# Designing a minibinder against ribosome-binding factor A

The target is ribosome-binding factor A from an unclassified Elusimicrobiota bacterium, a member of a family that helps the small ribosomal subunit mature.

Target sequence: MYSRNDRLKELYKELITRLLREVKDPGLTGFLTVTDLSLSVDRKTATVYYSILGSEAEREAAGKALLRAAPYLRVLLKKKVAVKVVPNIVFEYDETPRKASRIDELLNKLEQEKGA

Starting binder, 85 residues in three helices: SAEEERNRILDEGHEAVARAQKVLYKYFDKTTEAEQDEALGDPYFRNFLLSLKALMDALKALDVKKTKKGTKDLLENMNKFIASQ

Co-folded model of the target and the binder:
């Protein structure tokens, strides 16, 4: 049986991931992936772990955009759940920046090489 | 419902990208950047990367049809790349 925190963690990961698709902040560039979510024991903080597939500049811009979006995402989350305490949303970058940048570099090389 | 099906397809696409990232990170742990650049001539690696890009683009555009196709293509190409290693 899942604990209540385990059930809430899964629900918040699902809802926040879907809400992030609707964020229009111009700094949110590159490809955002939610990799995990942790919920504090008191349920007051949800830490969303993410990665960005893109350039280092895109990663830095996305971090600032997510910081700006966090209060708004909490408002949207509150509308979607029936809980007494809606967590504050905190974003934390999950992956090594070099590996994410390396994927972007390889993809860019292929796009410049026309052909199969 | 149609909205639930749309969300399921987009969720599966994101999960496929996350799995592809993990496969690539393991590959990067075993190779140098020079070897990775040379591997761009390998059709298994090339097709894996091309299908990853296609799915990422479909997801960013919220294109449900392309996401469904892209997920299938990426998982197939990823498995072929893994097997070729």

The site combines a patch of target strands, carrying F31, T33, S51 and L53, with the target's C-terminal helix, where hydrophobic I103, L106, L107 and L110 run beside basic K99, R102 and K109. Target R18 and R21 lie on another helix at the edge. All structures and outcomes here come from computational prediction, and binding has not been measured.

Each round modifies the current lead, meaning the best design so far, and is compared with it.

## The strand patch and the C-terminal helix

Round 1 makes the replacements Q21→I/D42→N. Binder Q21 hydrogen bonds to target T33 and S51 and rests against L53, while binder D42 sits in a loop with no lasting contact. The variant matches the starting design in silico and is not kept. I21 lies against target T33, L53 and I103, N42 stays free, and binder Y25 takes over hydrogen bonding to target S51. Added hydrophobic contact may roughly repay the lost polar bonds.

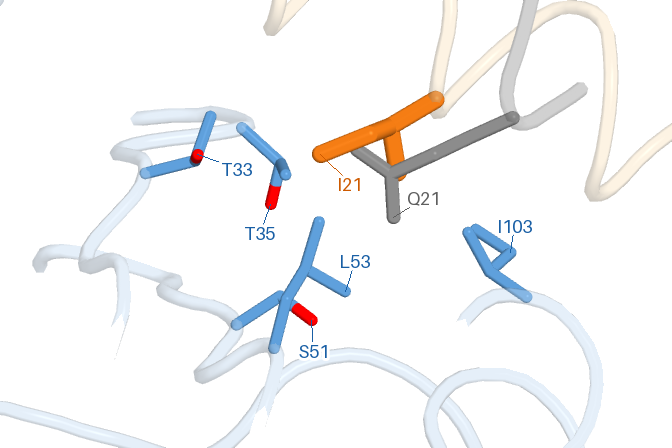
Q21→I near target T33, S51, L53 and I103, with the old side chain in gray, the new one in orange and target residues in blue. Only one of the repeated predictions is pictured each time, with dashes for its possible hydrogen bonds; the text follows the consensus of the predictions, so the two can differ.

Round 2 tries N7→Q/E33→Y. Binder N7 only grazes target R18 and R21. Binder E33, on helix 2, forms a salt bridge with target R98, meets R102 through packing and a backbone hydrogen bond, and sits near the like charge of E105. The pair is predicted to weaken binding and is dropped. The variant cannot be placed reliably on the target, so there are no contacts to explain the result.

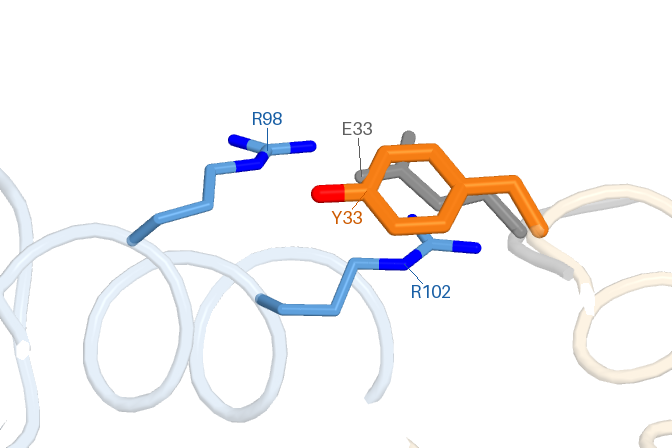
E33→Y beside target R98 and R102, with the variant overlaid on the earlier design's pose.

Round 3 takes Q21→I alone, again replacing the glutamine that bonds to target T33 and S51. Predicted binding is essentially unchanged, and the starting design remains the current lead. I21 touches target L53 and I103, which suggests that this spot accepts a small hydrophobic side chain about as readily as an amide.

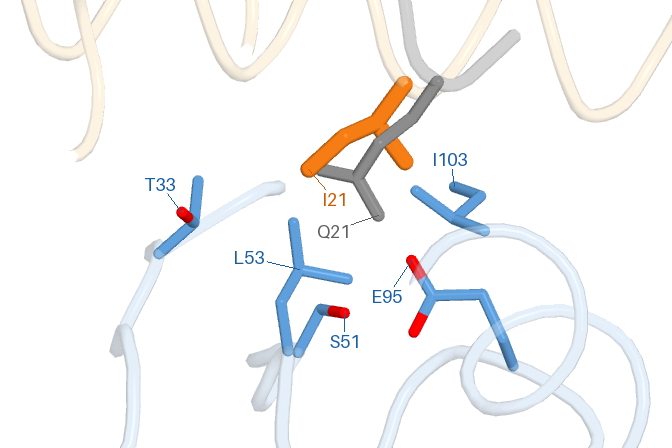
Q21→I among target T33, S51, L53, E95 and I103.

Round 4 introduces L40→I/L52→I. Binder L40 lies along target L106, K109 and L110, and binder L52 just brushes target I103. The variant ties with the current lead in silico and is set aside. I40 keeps the same partners and I52 has no persistent contact, so the shift in branching seems to matter little.

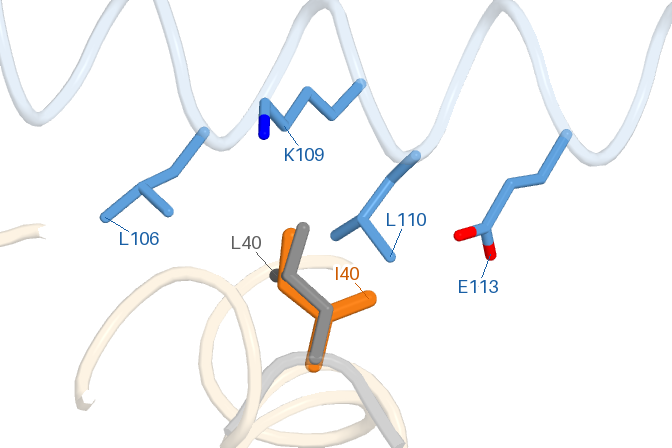
L40→I beside target L106, K109, L110 and E113.

Round 5 makes the single replacement E33→Q, at the glutamate that pairs with target R98, touches R102 and approaches E105. It outperforms the starting design in silico and becomes the current lead. Q33 keeps the packing and backbone hydrogen bond with target R102 but loses the salt bridge. Relief of repulsion from target E105 may outweigh that loss, and glutamine, unlike the tyrosine of round 2, removes the charge while preserving shape. Elsewhere, binder R6 pairs with target E22, and binder Q21 trades its hydrogen bonds for contact with target I103.

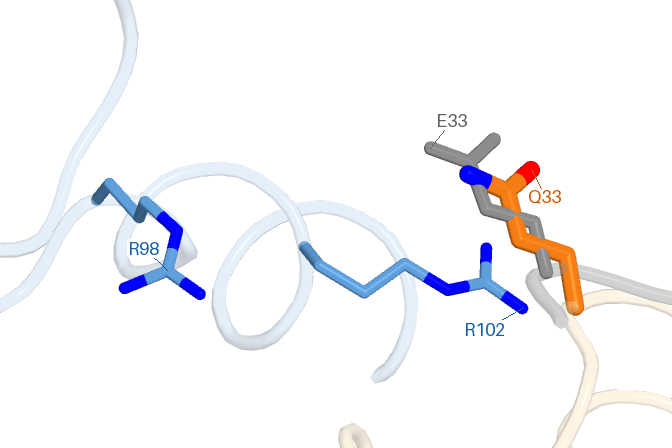
E33→Q next to target R98 and R102.

Round 6 combines F28→Y/R46→L/L50→V. Binder F28 nestles among target K99, R102, I103 and L106, with a backbone hydrogen bond to K99, while binder R46 and L50 cover target L110. This design is predicted to bind worse and is not kept. The new side chains retain those neighbors, but the backbone bond disappears and binder L40 loses target L110. Shorter side chains may loosen the fit around that leucine, or the added hydroxyl may be at fault.

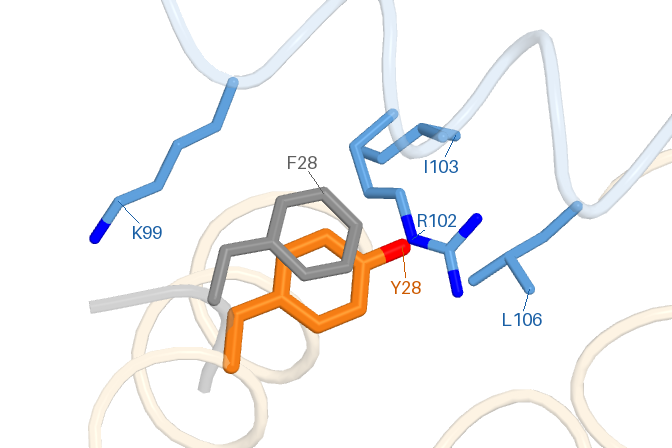
F28→Y among target K99, R102, I103 and L106.

## The arginine edge and target F31

Round 7 applies D11→G to a helix 1 aspartate that forms salt bridges with target R18 and R21. The replacement underperforms in silico and is dropped. G11 scarcely reaches target R21, and binder R6, N7 and L10 lose their contacts too, although binder A18, Q21 and Y25 gain some on the strands. The likely cost is the lost charge pairing, perhaps compounded by glycine's low helix propensity.

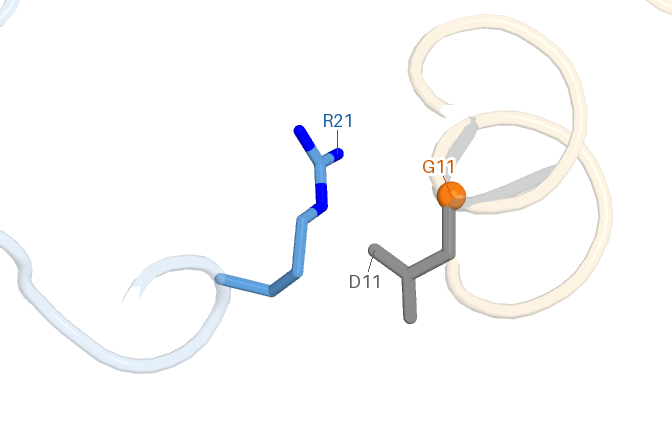
D11→G near target R21, with the old binder overlaid on the new pose.

Round 8 tries D11→G/H14→Y, changing that same aspartate and the histidine that leans on target F31. The variant is predicted to bind far worse than the current lead and is discarded. Y14 still meets target F31, and the start of helix 1 loses the same contacts as in round 7. The larger drop suggests that tyrosine adds a cost in this setting, though the contacts do not show why.

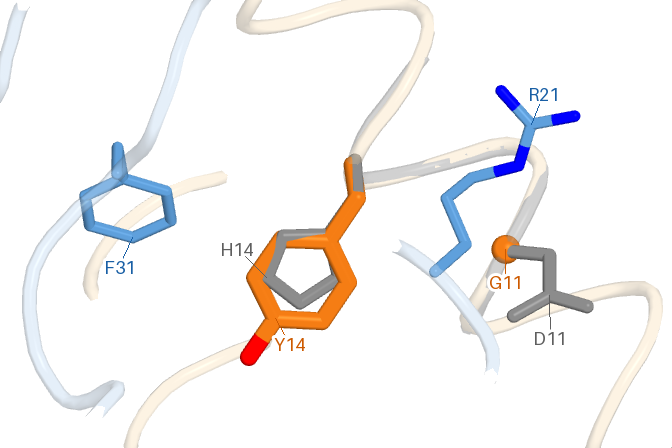
D11→G/H14→Y near target R21 and F31, with the old binder overlaid on the new pose.

## The hydrophobic center and its charged border

Round 9 makes F28→G/F45→L/M56→F. Binder F28 fits against the target helix from K99 to L106, binder F45 touches target L106, and binder M56 spans target F31, L53 and L107. The set is predicted to weaken binding greatly and is not kept. No dependable arrangement of the complex emerges. Removing the ring at binder position 28 could leave a hollow, and a rigid ring at 56 could crowd its neighbors, but the effects cannot be separated.

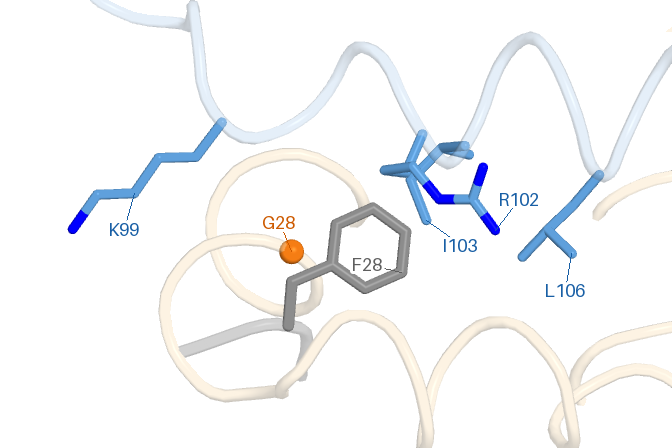
F28→G with target K99, R102, I103 and L106.

Round 10 brings in F28→W/L50→W/L62→R. Besides the same phenylalanine, these change the binder leucines that touch target L110 and R21, respectively. The variant underperforms by a wide margin in silico and is dropped. Its position on the target is uncertain, so crowding by the bulky tryptophans is only a possible explanation.

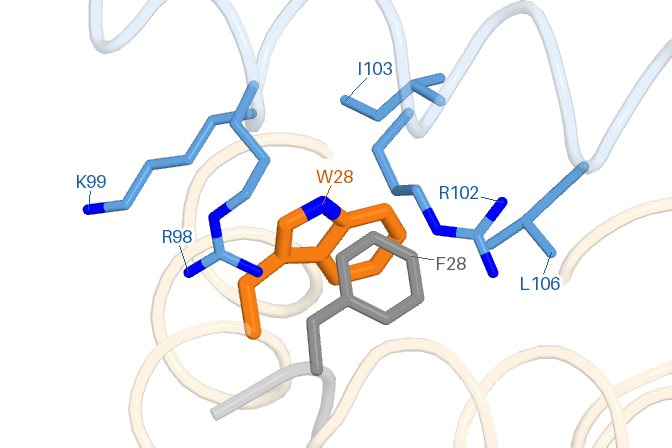
F28→W with target R98, K99, R102, I103 and L106.

Round 11 tests Y25→F/M56→I. Binder Y25 contacts target P97, K99, A100 and I103, and binder M56 links target F31 and L53 to L107. Predicted binding is much weaker, and the current lead stands. F25 retains only target K99 and I103, and I56 only target F31. Short, branched isoleucine probably lacks methionine's reach from strands to helix, although the missing tyrosine hydroxyl may also matter.

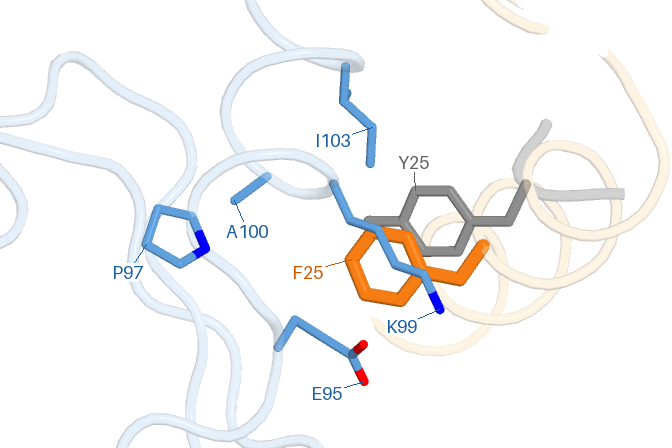
Y25→F near target P97, K99, A100 and I103.

Round 12 makes D29→E/D37→E/K53→R. Binder D29 pairs with target K99, binder D37 pairs with target R102 and K109, and binder K53 rests on target L107. The result is level with the current lead in silico and is not carried forward. E37 preserves the salt bridges and R53 the packing, while E29 only skims target K99. This border appears tolerant of longer side chains when their charge is conserved.

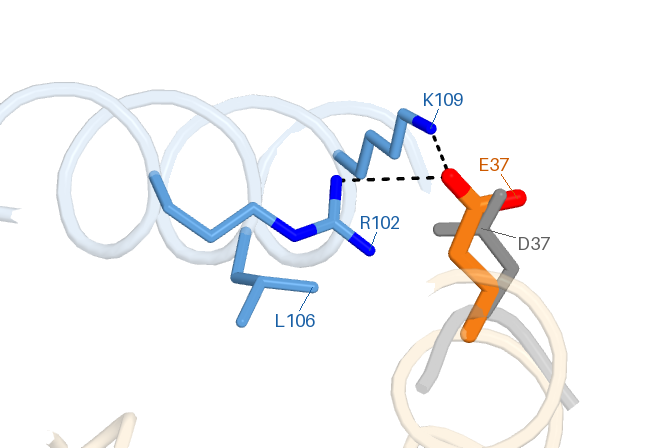
D37→E beside target R102, L106 and K109.

## Helix 1 across the strands and the arginine edge

Round 13 introduces N7→L/H14→I/L52→F. In the current lead, these binder residues touch target R18, F31 and, faintly, I103, respectively. The design is predicted to bind much worse and is discarded. F52 now sits against target I103, but L7 and I14 have no lasting partners, and binder D11 loses its salt bridge to target R18. Extra contact at the center apparently cannot offset a loosened helix 1.

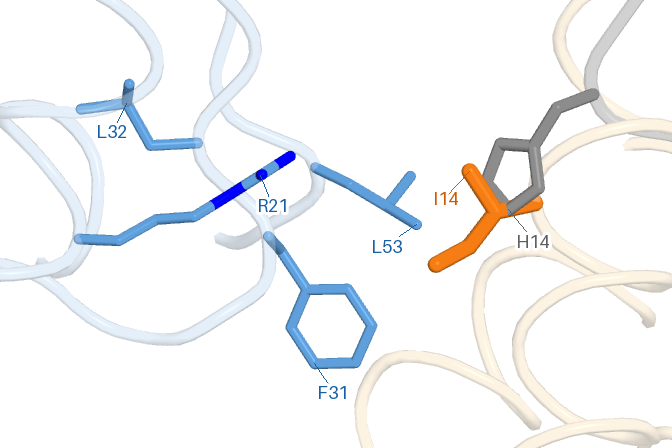
H14→I with target R21, F31, L32 and L53.

Round 14 tries L10→S/Q21→R/L59→Y. Binder L10 leans on target R21, binder Q21 on target L53 and I103, and binder L59 on target F31. In silico the combination underperforms severely, and it is dropped. The new arginine hydrogen bonds to target S51 and the backbone of I52, and Y59 keeps target F31. However, S10 hardly reaches the target, and contacts with target R18 are lost. The weakened edge, or a charge placed among hydrophobic residues, may cost more than the new bonds return.

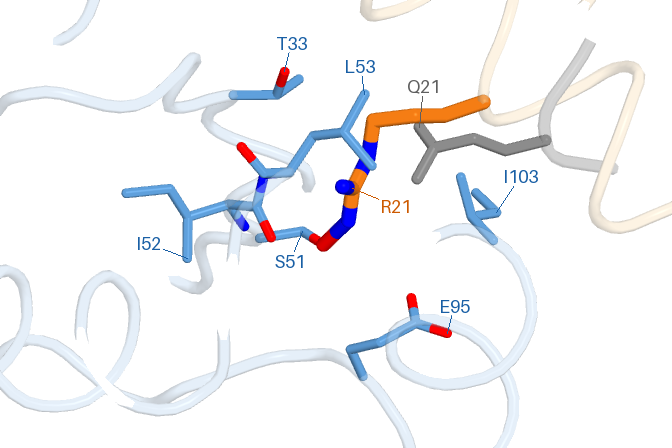
Q21→R among target T33, S51, I52, L53 and I103.

Round 15 pairs R8→E/H14→Y. Binder R8 has no regular partner, and binder H14 touches target F31. Together the replacements are predicted to strengthen binding, and both join Q33 in the current lead. Y14 spreads over target R21, F31 and T33. E8 only brushes target R18, while binder E4 gains a salt bridge to that arginine despite nearing target E14. Broader ring contact and a more acidic surface facing the arginines may both help. Given round 8, any benefit of the tyrosine seems to depend on its neighbors.

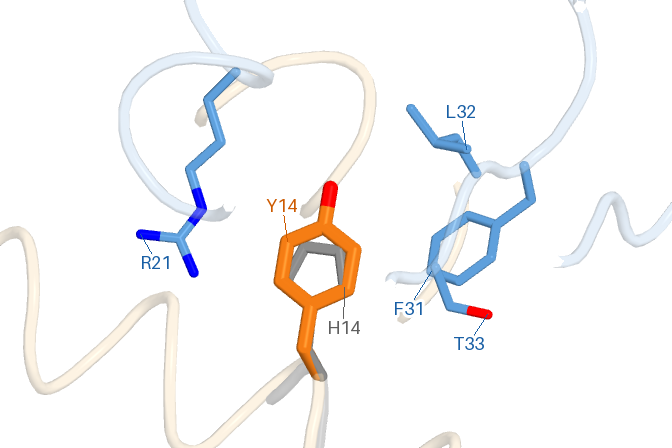
H14→Y beside target R21, F31, L32 and T33.

Round 16 makes D11→G/E12→D/Q21→M. Binder D11 pairs with target R18 and R21, binder E12 has no stable contact, and binder Q21 touches target L53 and I103. The variant outperforms the current lead in silico, and all three replacements are carried forward. M21 reaches target F31, T33, L53 and I103, and binder A18 settles against target T33 with a backbone hydrogen bond. G11 makes little contact, but binder D12 and E15 now form salt bridges with target R21. These acids plausibly make up for the aspartate whose removal was costly in round 7, while flexible methionine may fill the center more fully than isoleucine. No replacement can be credited alone.

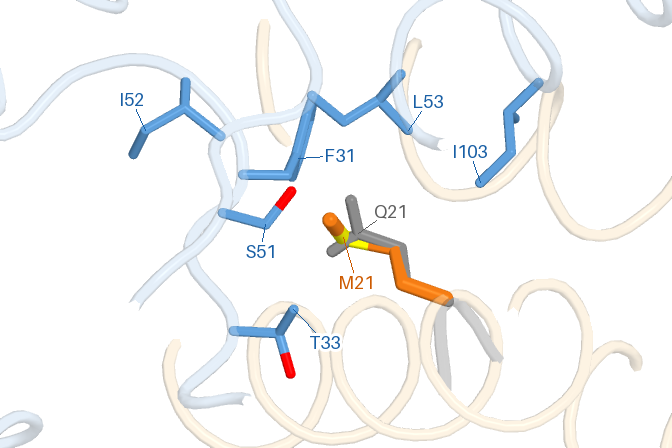
Q21→M among target F31, T33, L53 and I103, with the old binder overlaid on the new pose.

Round 17 applies L62→K to a binder loop residue that has no persistent target contact in the current lead. Predicted binding stays about the same, and leucine is retained. The lysine also finds no partner, which probably explains why the added charge matters so little.

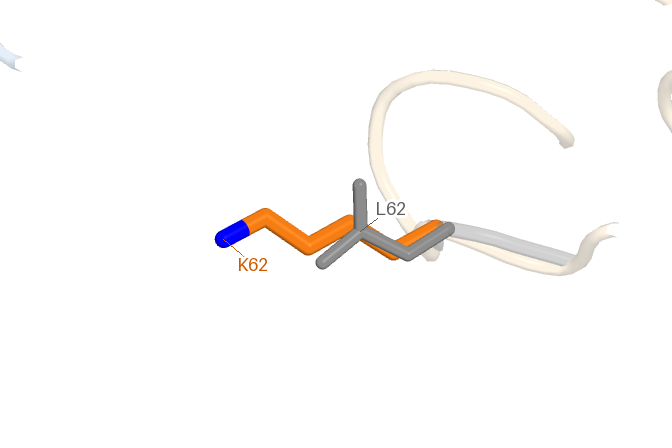
L62→K, with no target residue near enough to be drawn.

Round 18 combines D12→E/Y14→F/V17→N. Binder D12 pairs with target R21, and binder Y14 and V17 both rest on target F31. The variant is predicted to bind far worse and is not kept. None of the new residues holds a steady contact. Polar asparagine is probably a poor neighbor for the target's phenyl ring, though the longer acid or the lost hydroxyl could share the blame.

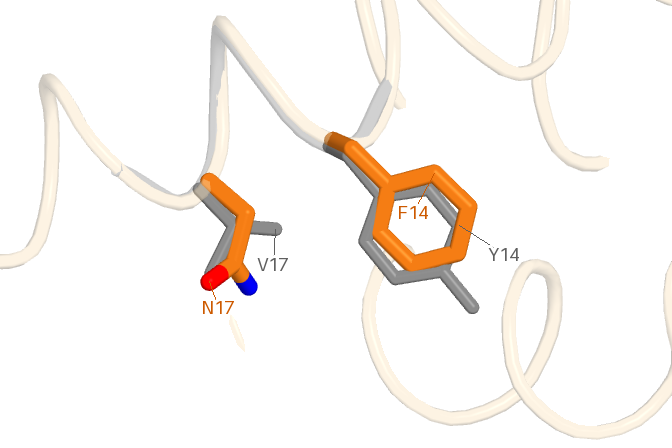
Y14→F/V17→N, with the old binder overlaid on the new pose and no target residue near enough to be drawn.

## The whole interface

The best design is that of round 16, carrying R8→E/D11→G/E12→D/H14→Y/Q21→M/E33→Q. It is predicted to bind far better than the starting design, and its interface is modelled with confidence.

Final sequence: SAEEERNEILGDGYEAVARAMKVLYKYFDKTTQAEQDEALGDPYFRNFLLSLKALMDALKALDVKKTKKGTKDLLENMNKFIASQ

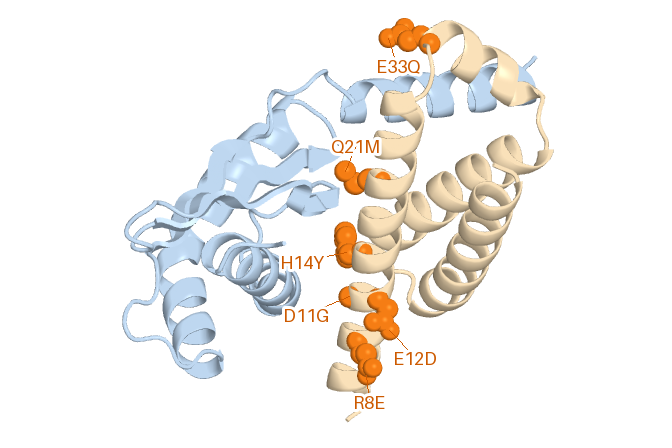
The final complex, with the target in pale blue, the binder in pale orange and side chains that differ from the start as orange spheres.

The predictions favor a continuous hydrophobic surface joining the target's strands to its C-terminal helix. Long, flexible methionines at binder positions 21 and 56 span that junction, and binder Y14, V17 and L59 surround target F31. Binder Y25 and F28 lay aromatic rings around target I103, while binder L40, F45, L49 and L50 cover the stretch from target L106 to L110. Much of this evidence comes from grouped replacements, so individual preferences remain tentative.

Around that center, the predictions favor acids facing the target's basic residues: binder D12 and E15 at target R21, binder D29 at target K99, and binder D37 at target R102 and K109. Binder position 33, near target E105, does better in silico with neutral glutamine. The predictions argue against removing the acid at binder position 11 without another to engage target R21. They also disfavor the tested combinations that replace binder F28 or M56, put arginine at 21, or make position 17 polar.